Designing an antibody Fv against the BRCT domain of zebrafish CHD1L

The target, the BRCT domain of Danio rerio chromodomain-helicase-DNA-binding protein 1-like: GLADFMRGVHVYFYNMAATEKKKLTRYLITYDGDEEDLMSSHVTHIVGEVESPVHKQELQDLLHQYPQALLVKKNWLESCFASQRKVSVSKYVI

The starting Fv: VH: EVQLVESGGGLVQPGGSLRLSCAASGFTEDYFFLHWVRQAPGKGLEWVAGIKNLQDITYYADSVKGRFTISADTSKNTAYLQMNSLRAEDTAVYYCARIKEGEGLGLGYWGQGTLVTVSS VL: DIQMTQSPSSLSASVGDRVTITCRASQDIDDALAWYQQKPGKAPKLLISWANKLQSGVPSRFSGSGSGTDFTLTISSLQPEDFATYYCQQFLKLPLTFGQGTKVEIK

The two are predicted to dock like this:
Amino acid sequence: GLADFMRGVHVYFYNMAATEKKKLTRYLITYDGDEEDLMSSHVTHIVGEVESPVHKQELQDLLHQYPQALLVKKNWLESCFASQRKVSVSKYVI
Amino acid sequence: EVQLVESGGGLVQPGGSLRLSCAASGFTEDYFFLHWVRQAPGKGLEWVAGIKNLQDITYYADSVKGRFTISADTSKNTAYLQMNSLRAEDTAVYYCARIKEGEGLGLGYWGQGTLVTVSS
Amino acid sequence: DIQMTQSPSSLSASVGDRVTITCRASQDIDDALAWYQQKPGKAPKLLISWANKLQSGVPSRFSGSGSGTDFTLTISSLQPEDFATYYCQQFLKLPLTFGQGTKVEIK
Repeated sequence: GLADFMRGVHVYFYNMAATEKKKLTRYLITYDGDEEDLMSSHVTHIVGEVESPVHKQELQDLLHQYPQALLVKKNWLESCFASQRKVSVSKYVI
Repeated sequence: EVQLVESGGGLVQPGGSLRLSCAASGFTEDYFFLHWVRQAPGKGLEWVAGIKNLQDITYYADSVKGRFTISADTSKNTAYLQMNSLRAEDTAVYYCARIKEGEGLGLGYWGQGTLVTVSS
Repeated sequence: DIQMTQSPSSLSASVGDRVTITCRASQDIDDALAWYQQKPGKAPKLLISWANKLQSGVPSRFSGSGSGTDFTLTISSLQPEDFATYYCQQFLKLPLTFGQGTKVEIK
């Protein structure tokens, strides 16, 4: 059977290009993670990048409203998939 | 075996200060979302403050905002609660607690508690 | 802030009885609810998260149900070791808020 190292990982993608989001979602689901279309208390990770003051403020507001969520770079997902395991978030936390 | 150990409680007069520590051991992740929860004698549980160590984001209950400061030292796996301008109503057992992955803000790990008594 | 109201505040029951504790939130919290057990002199212990997700090592006689504003903790067959105070806690929003507690005493 397929590896399930993303089980329990619920990703909300912030301001990501549709093609890249689609690719990452496919891998995420393949390894038993979930993509969340709406921000909610079940989201574990917000995946995106801060590219402007508007993005920074929006993300700060989301993290305040959903304190359980952790903001990480997409490279965290890429590293998990490349390593075939759930790697530590430490280097990827924004 | 994971462990959280609080220290720094004691007897203090109103207006005084105390600093509580919460030392963690046995955890494998550098990231933590740690909370202080207090319980006045014979009373229920009251959330006080929380910290995400890697993002350095802090949260406070209105009752302690401006008087208490939560902080963390990731290299020592330790969190702190600096309590200033203490009042009689701050008398409680103070627990540190950490969320457990996958449980939202459910507090899966707790220390044994440290007693703070504020009395003249 | 979201206020949590538990009932009853205390109850007495016999070993083997089915015990039900209720918790009501002042606003819709979906399933963002936890239940804790606390024995005298000890820290609380997480029993249930997400309203009905039983924690590892917790006996199957404990169960949770509900969503929205009304939640229930059930102990299907009360045991002597279940003598404790139980708290619900919402975790939809900060500040985290707890119910007042329900003390369960064995007759």

The site is mostly loops, around target S41, H42, P67, Q68, K86 and V93, with L70 on a strand. Binder residues are marked HC (heavy chain) or LC (light chain) and numbered sequentially along each chain; unmarked residues are the target's. Every structure and binding effect here is computed, and none is measured.

Initially, HC Y31 lies against L70, HC F33 against P67, and HC K52 hydrogen-bonds to the backbone of P67 and A69, while LC D31 hydrogen-bonds to H42. Each mutant is made from the running best, at first the starting Fv, and compared with it.

1. HC Y59, in CDR-H2, rests against P67. Is HC Y59L bad news for binding? Prediction: neither good nor bad, so tyrosine stays. Leucine only grazes H64 and P67, and HC K52 stops packing against P67. Meanwhile HC Q55 gains a hydrogen bond to the I94 backbone and HC I57 meets L63, which may offset the losses.

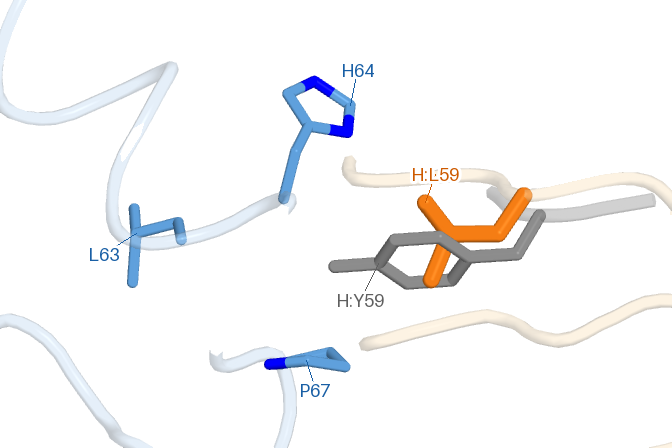
HC Y59L near target L63, H64 and P67, with the old side chain gray, the new one orange and target residues blue. Each close-up shows one of several predicted models, with close polar atoms joined by dashes; some don't hold up in repeat predictions, and the text doesn't count them.

2. HC Q55, also in CDR-H2, touches L70 and V93. What's the likely effect of HC Q55L? Prediction: no real change, and the replacement is dropped. Leucine keeps V93 but loses L70, so a more hydrophobic side chain alone seems to offer little here.

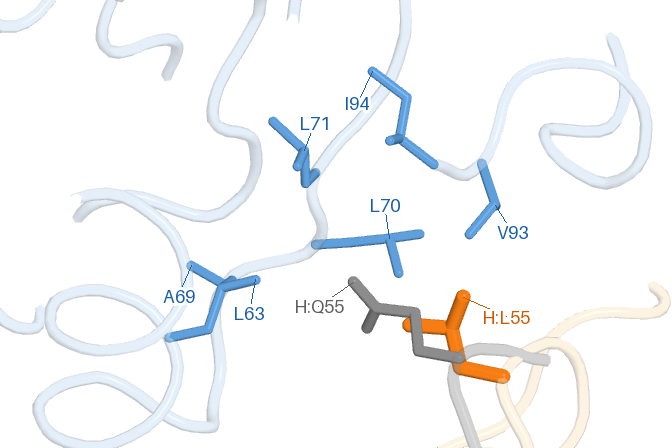
HC Q55L with nearby target residues, including L63, L70 and V93.

3. HC E103, in CDR-H3, makes no lasting contact with the target. Is this a worse binder after HC E103G? Prediction: no, it binds about the same, and glutamate stays. Glycine makes no contact either, suggesting that the negative charge is dispensable.

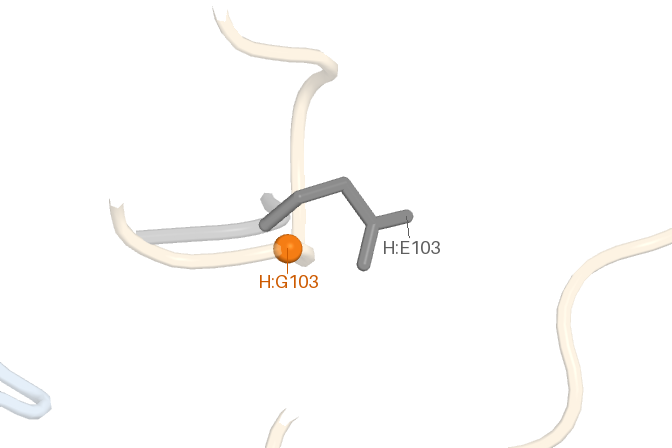
HC E103G, with no target residue close enough to draw.

4. Return to HC Q55, still against L70 and V93. Is binding diminished in the HC Q55P mutant? Prediction: no, it is enhanced, and this becomes the running best. Proline merely brushes L63, but the pose shifts. HC D30 gains a hydrogen bond to S88 and HC Y31 one to the P67 backbone, while HC K52 loses both backbone hydrogen bonds and HC L54 leaves S90. Since leucine made no difference, proline's restraint of the loop backbone is a plausible cause.

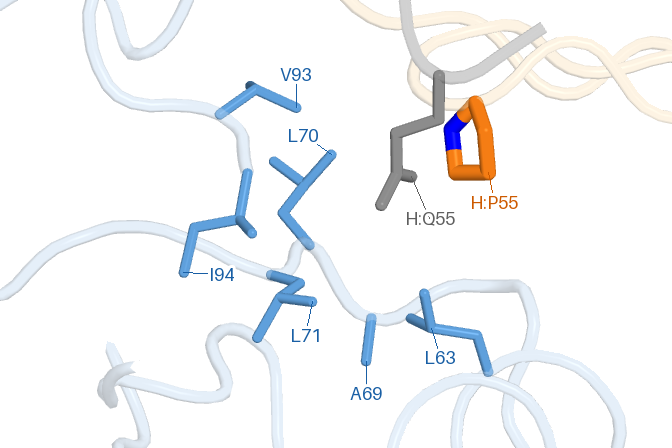
HC Q55P with nearby target residues, including L63, L70 and V93.

5. HC G104, in CDR-H3, lightly touches S41 and Q68. Is HC G104F bad news for binding? Prediction: yes, very bad news, and glycine stays. The mutant cannot be placed on the target with confidence. There may be no room for a ring, or the loop may need a backbone shape that glycine allows.

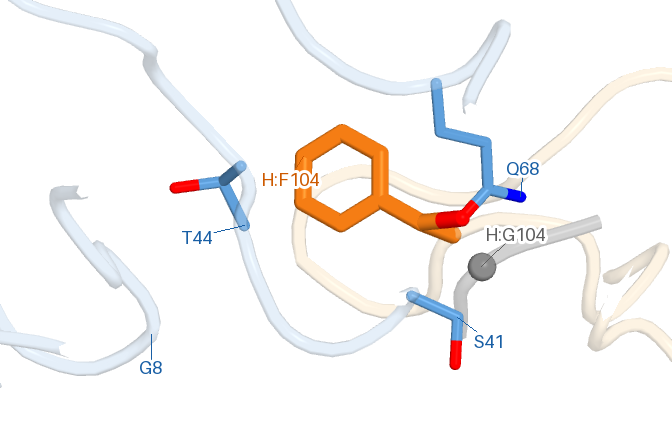
HC G104F near target G8, S41, T44 and Q68.

6. HC G106, further along that loop, has no stable contact with the target. What's the likely effect of HC G106A? Prediction: a large gain in binding, and alanine joins HC P55 in the running best. It too stays clear of the target, so contacts do not explain the gain. A small methyl group may steady CDR-H3 without crowding it.

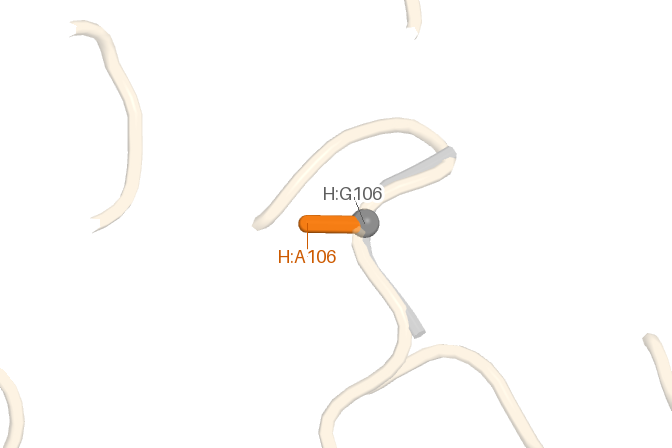
HC G106A, with no target residue in range.

7. LC L94, in CDR-L3, now only skims P67. Is this a worse binder after LC L94Y? Prediction: yes, it binds far worse, so leucine stays. Yet the new tyrosine packs against P67, as does HC Y59. Aromatic rings often suit proline, and these added contacts leave the loss unexplained; perhaps the bulk strains the neighbouring loops.

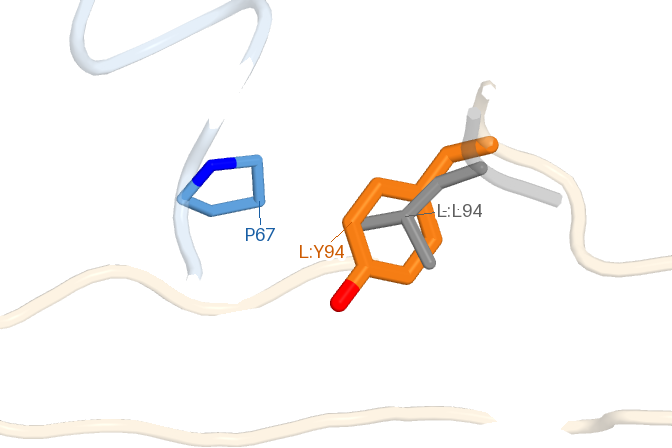
LC L94Y beside target P67.

8. HC E101, in CDR-H3, forms a salt bridge with K86. Is binding diminished in the HC E101I mutant? Prediction: no, it is about the same, and glutamate is retained. Isoleucine has no lasting target contact, but HC Y31 gains a hydrogen bond to the Q68 backbone and HC F33 packs against Q68. Either these compensate, or the salt bridge is worth little, as is common when water competes for the charges.

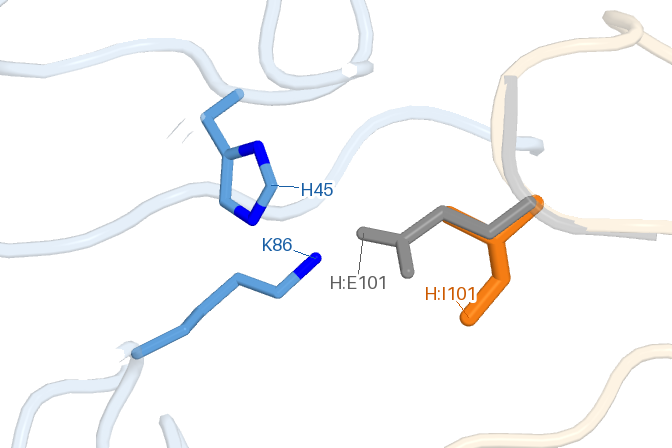
HC E101I near target H45 and K86.

9. HC G108, near the end of CDR-H3, makes no persistent target contact. Is HC G108A bad news for binding? Prediction: no, it's good news, and the running best takes it up alongside HC P55 and HC A106. Alanine stays off the target, but HC E101 now packs against T44. The effect is probably indirect, with a less flexible base helping to position the loop.

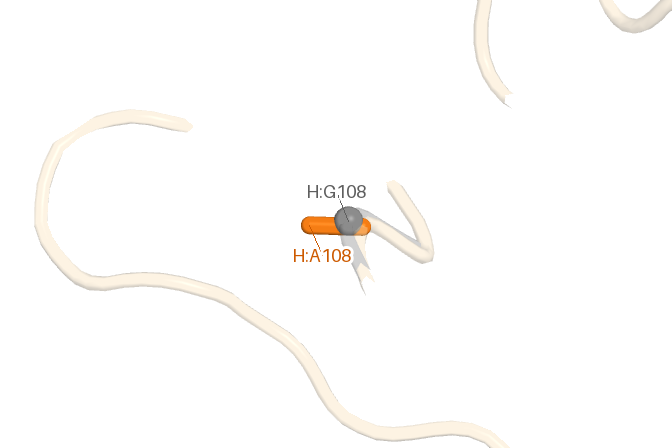
HC G108A, with no target residue near enough to show.

10. LC L92, in CDR-L3, grazes S41 and Q65. What's the likely effect of LC L92K? Prediction: no real change, so leucine remains. Lysine grazes the same pair, and HC E101 loses its contact with T44. This position seems peripheral enough to accept either a hydrophobic or a charged side chain.

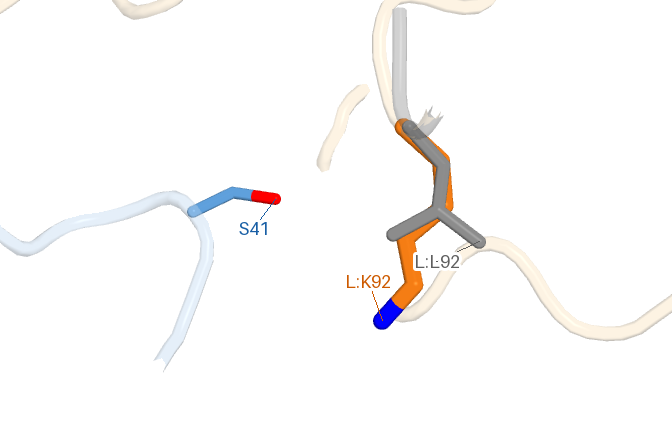
LC L92K beside target S41.

11. HC E103 still has no lasting target contact. Is this a worse binder after HC E103N? Prediction: yes, it binds far worse, and the replacement is dropped. Asparagine makes no contact either, so the interface offers no explanation. Lost charge alone is unlikely, since glycine was tolerated, although in an earlier design. Asparagine might favor a different loop shape.

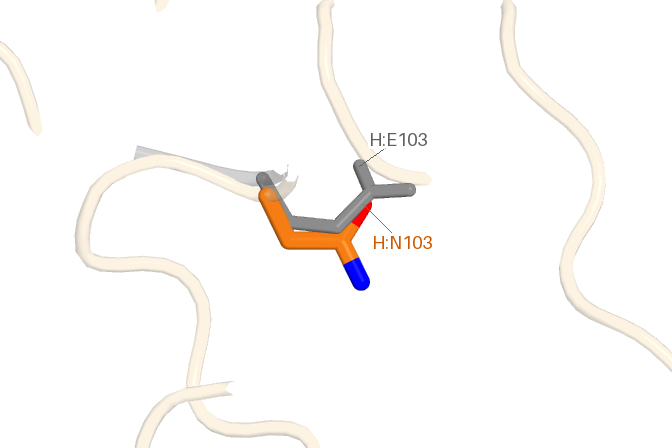
HC E103N, with no target residue in range.

12. HC L105, in CDR-H3, lies against Q68. Is binding diminished in the HC L105V mutant? Prediction: yes, greatly diminished, and leucine is kept. Valine still packs against Q68, so no contact partner is lost. Being shorter and branched next to the backbone, it may fit less snugly or distort the loop.

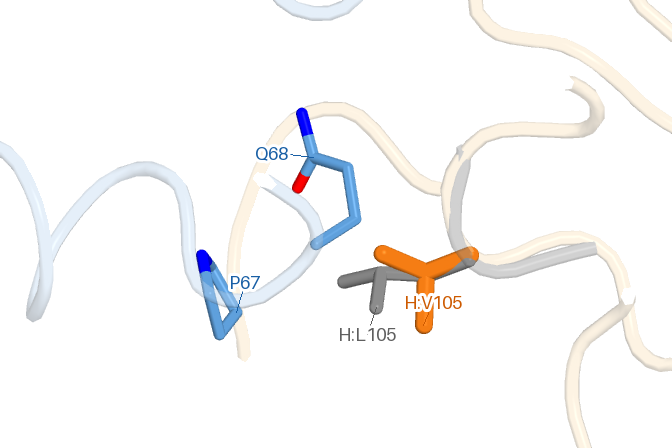
HC L105V near target P67 and Q68.

13. LC F91, in CDR-L3, has no regular contact with the target. Is LC F91Y bad news for binding? Prediction: neither good nor bad, and phenylalanine stays. Tyrosine preserves the ring, and its added hydroxyl finds no partner on the target, which probably explains the indifference.

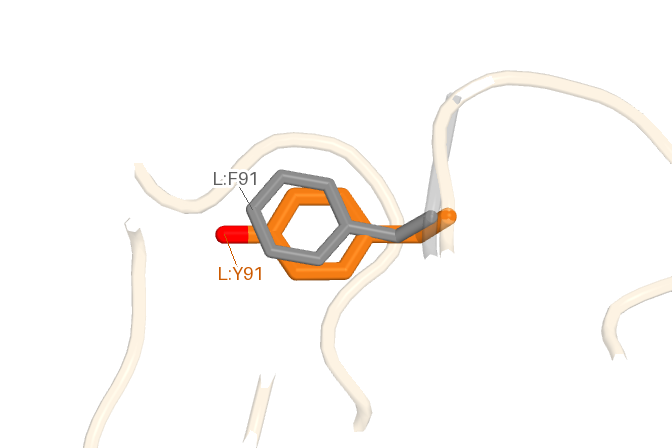
LC F91Y, with no target residue close enough to draw.

14. LC W50, in CDR-L2, covers S41 and H42. What's the likely effect of LC W50Y? Prediction: no real change, so tryptophan remains. Tyrosine keeps both contacts and adds a hydrogen bond to the S41 backbone. That bond may just balance the smaller ring surface.

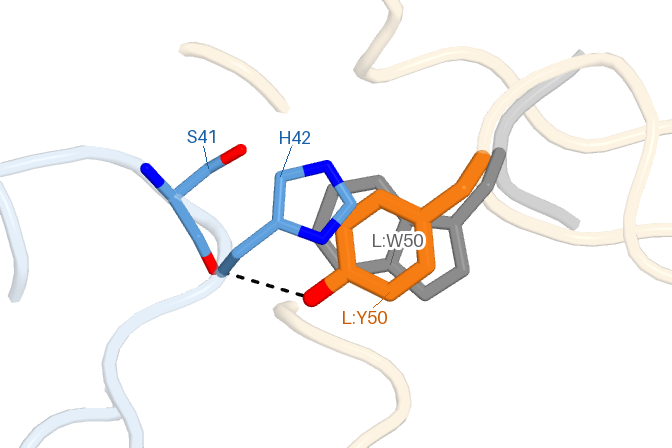
LC W50Y beside target S41 and H42.

15. HC L54, in CDR-H2, sits against V93. Is this a worse binder after HC L54D? Prediction: yes, it binds far worse, and leucine stays. No reliable pose emerges for the mutant. Aspartate would bring a charge to a hydrophobic patch, probably giving up water with nothing to pair with in return.

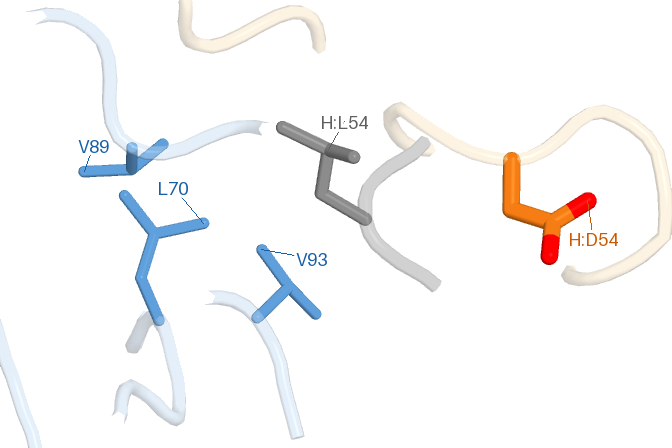
HC L54D, overlaid on the running best's pose, near target L70, V89 and V93.

16. HC A106 makes no sustained contact with the target. Is binding diminished in the HC A106Q mutant? Prediction: yes, diminished, so alanine is kept. Glutamine also stays off the target. HC F33 gains contact with Q68 and LC L94 with P67, while HC E101 loses both T44 and its salt bridge to K86. Because that bridge was expendable in mutant 8, a broader disturbance of CDR-H3 by the longer side chain seems the likelier cause.

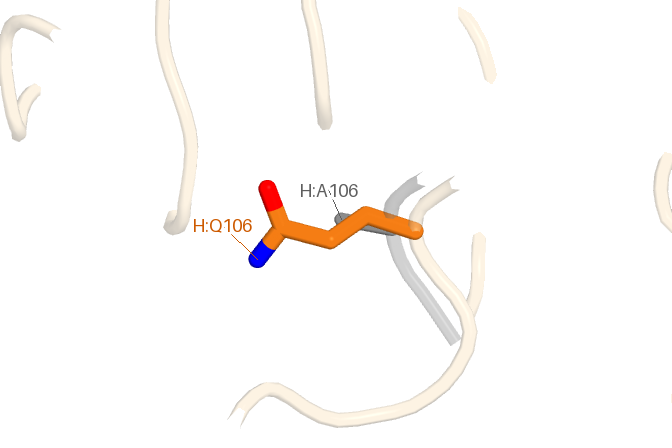
HC A106Q, with no target residue in range.

The overall best is mutant 9, which carries HC Q55P, HC G106A and HC G108A. It has a confidently modelled interface and is predicted to bind far better than the starting Fv.

Its sequence: VH: EVQLVESGGGLVQPGGSLRLSCAASGFTEDYFFLHWVRQAPGKGLEWVAGIKNLPDITYYADSVKGRFTISADTSKNTAYLQMNSLRAEDTAVYYCARIKEGEGLALAYWGQGTLVTVSS VL: DIQMTQSPSSLSASVGDRVTITCRASQDIDDALAWYQQKPGKAPKLLISWANKLQSGVPSRFSGSGSGTDFTLTISSLQPEDFATYYCQQFLKLPLTFGQGTKVEIK

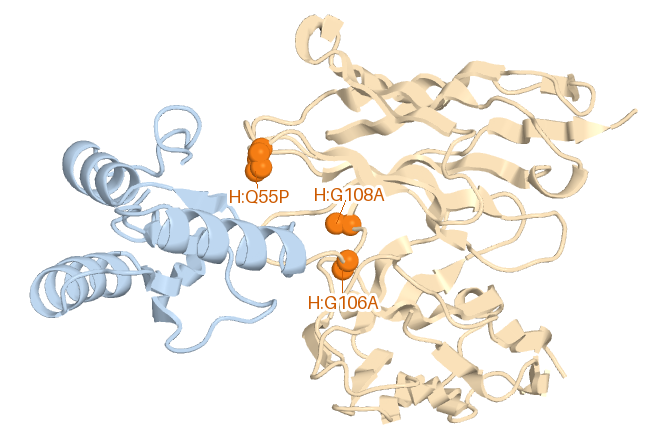
The whole final complex, with the target pale blue, the binder pale orange and side chains that differ from the start as orange spheres.

So what does this target want? The predictions favor a hydrophobic side chain at HC 54 against V93, leucine at HC 105 against Q68, and an aromatic ring at LC 50 over S41 and H42, where tryptophan and tyrosine serve about equally. The modelled interface also has HC Y31 on L70, HC F33 and HC K52 on P67, HC I99 on Q68, and hydrogen bonds from HC D30 to S88 and LC D31 to H42, though none of these positions is tested by replacement. HC E101 reaches T44 and K86, but its charge appears optional.

The predicted gains come from residues that touch the target little or not at all: proline at HC 55 and alanine at HC 106 and HC 108, which probably act through loop shape. The predictions argue against aspartate at HC 54, asparagine at HC 103, valine at HC 105, glutamine at HC 106, and bulky rings at HC 104 or LC 94. They favor keeping the hydrophobic contacts and restraining the loops at selected positions, while leaving HC G104 as glycine.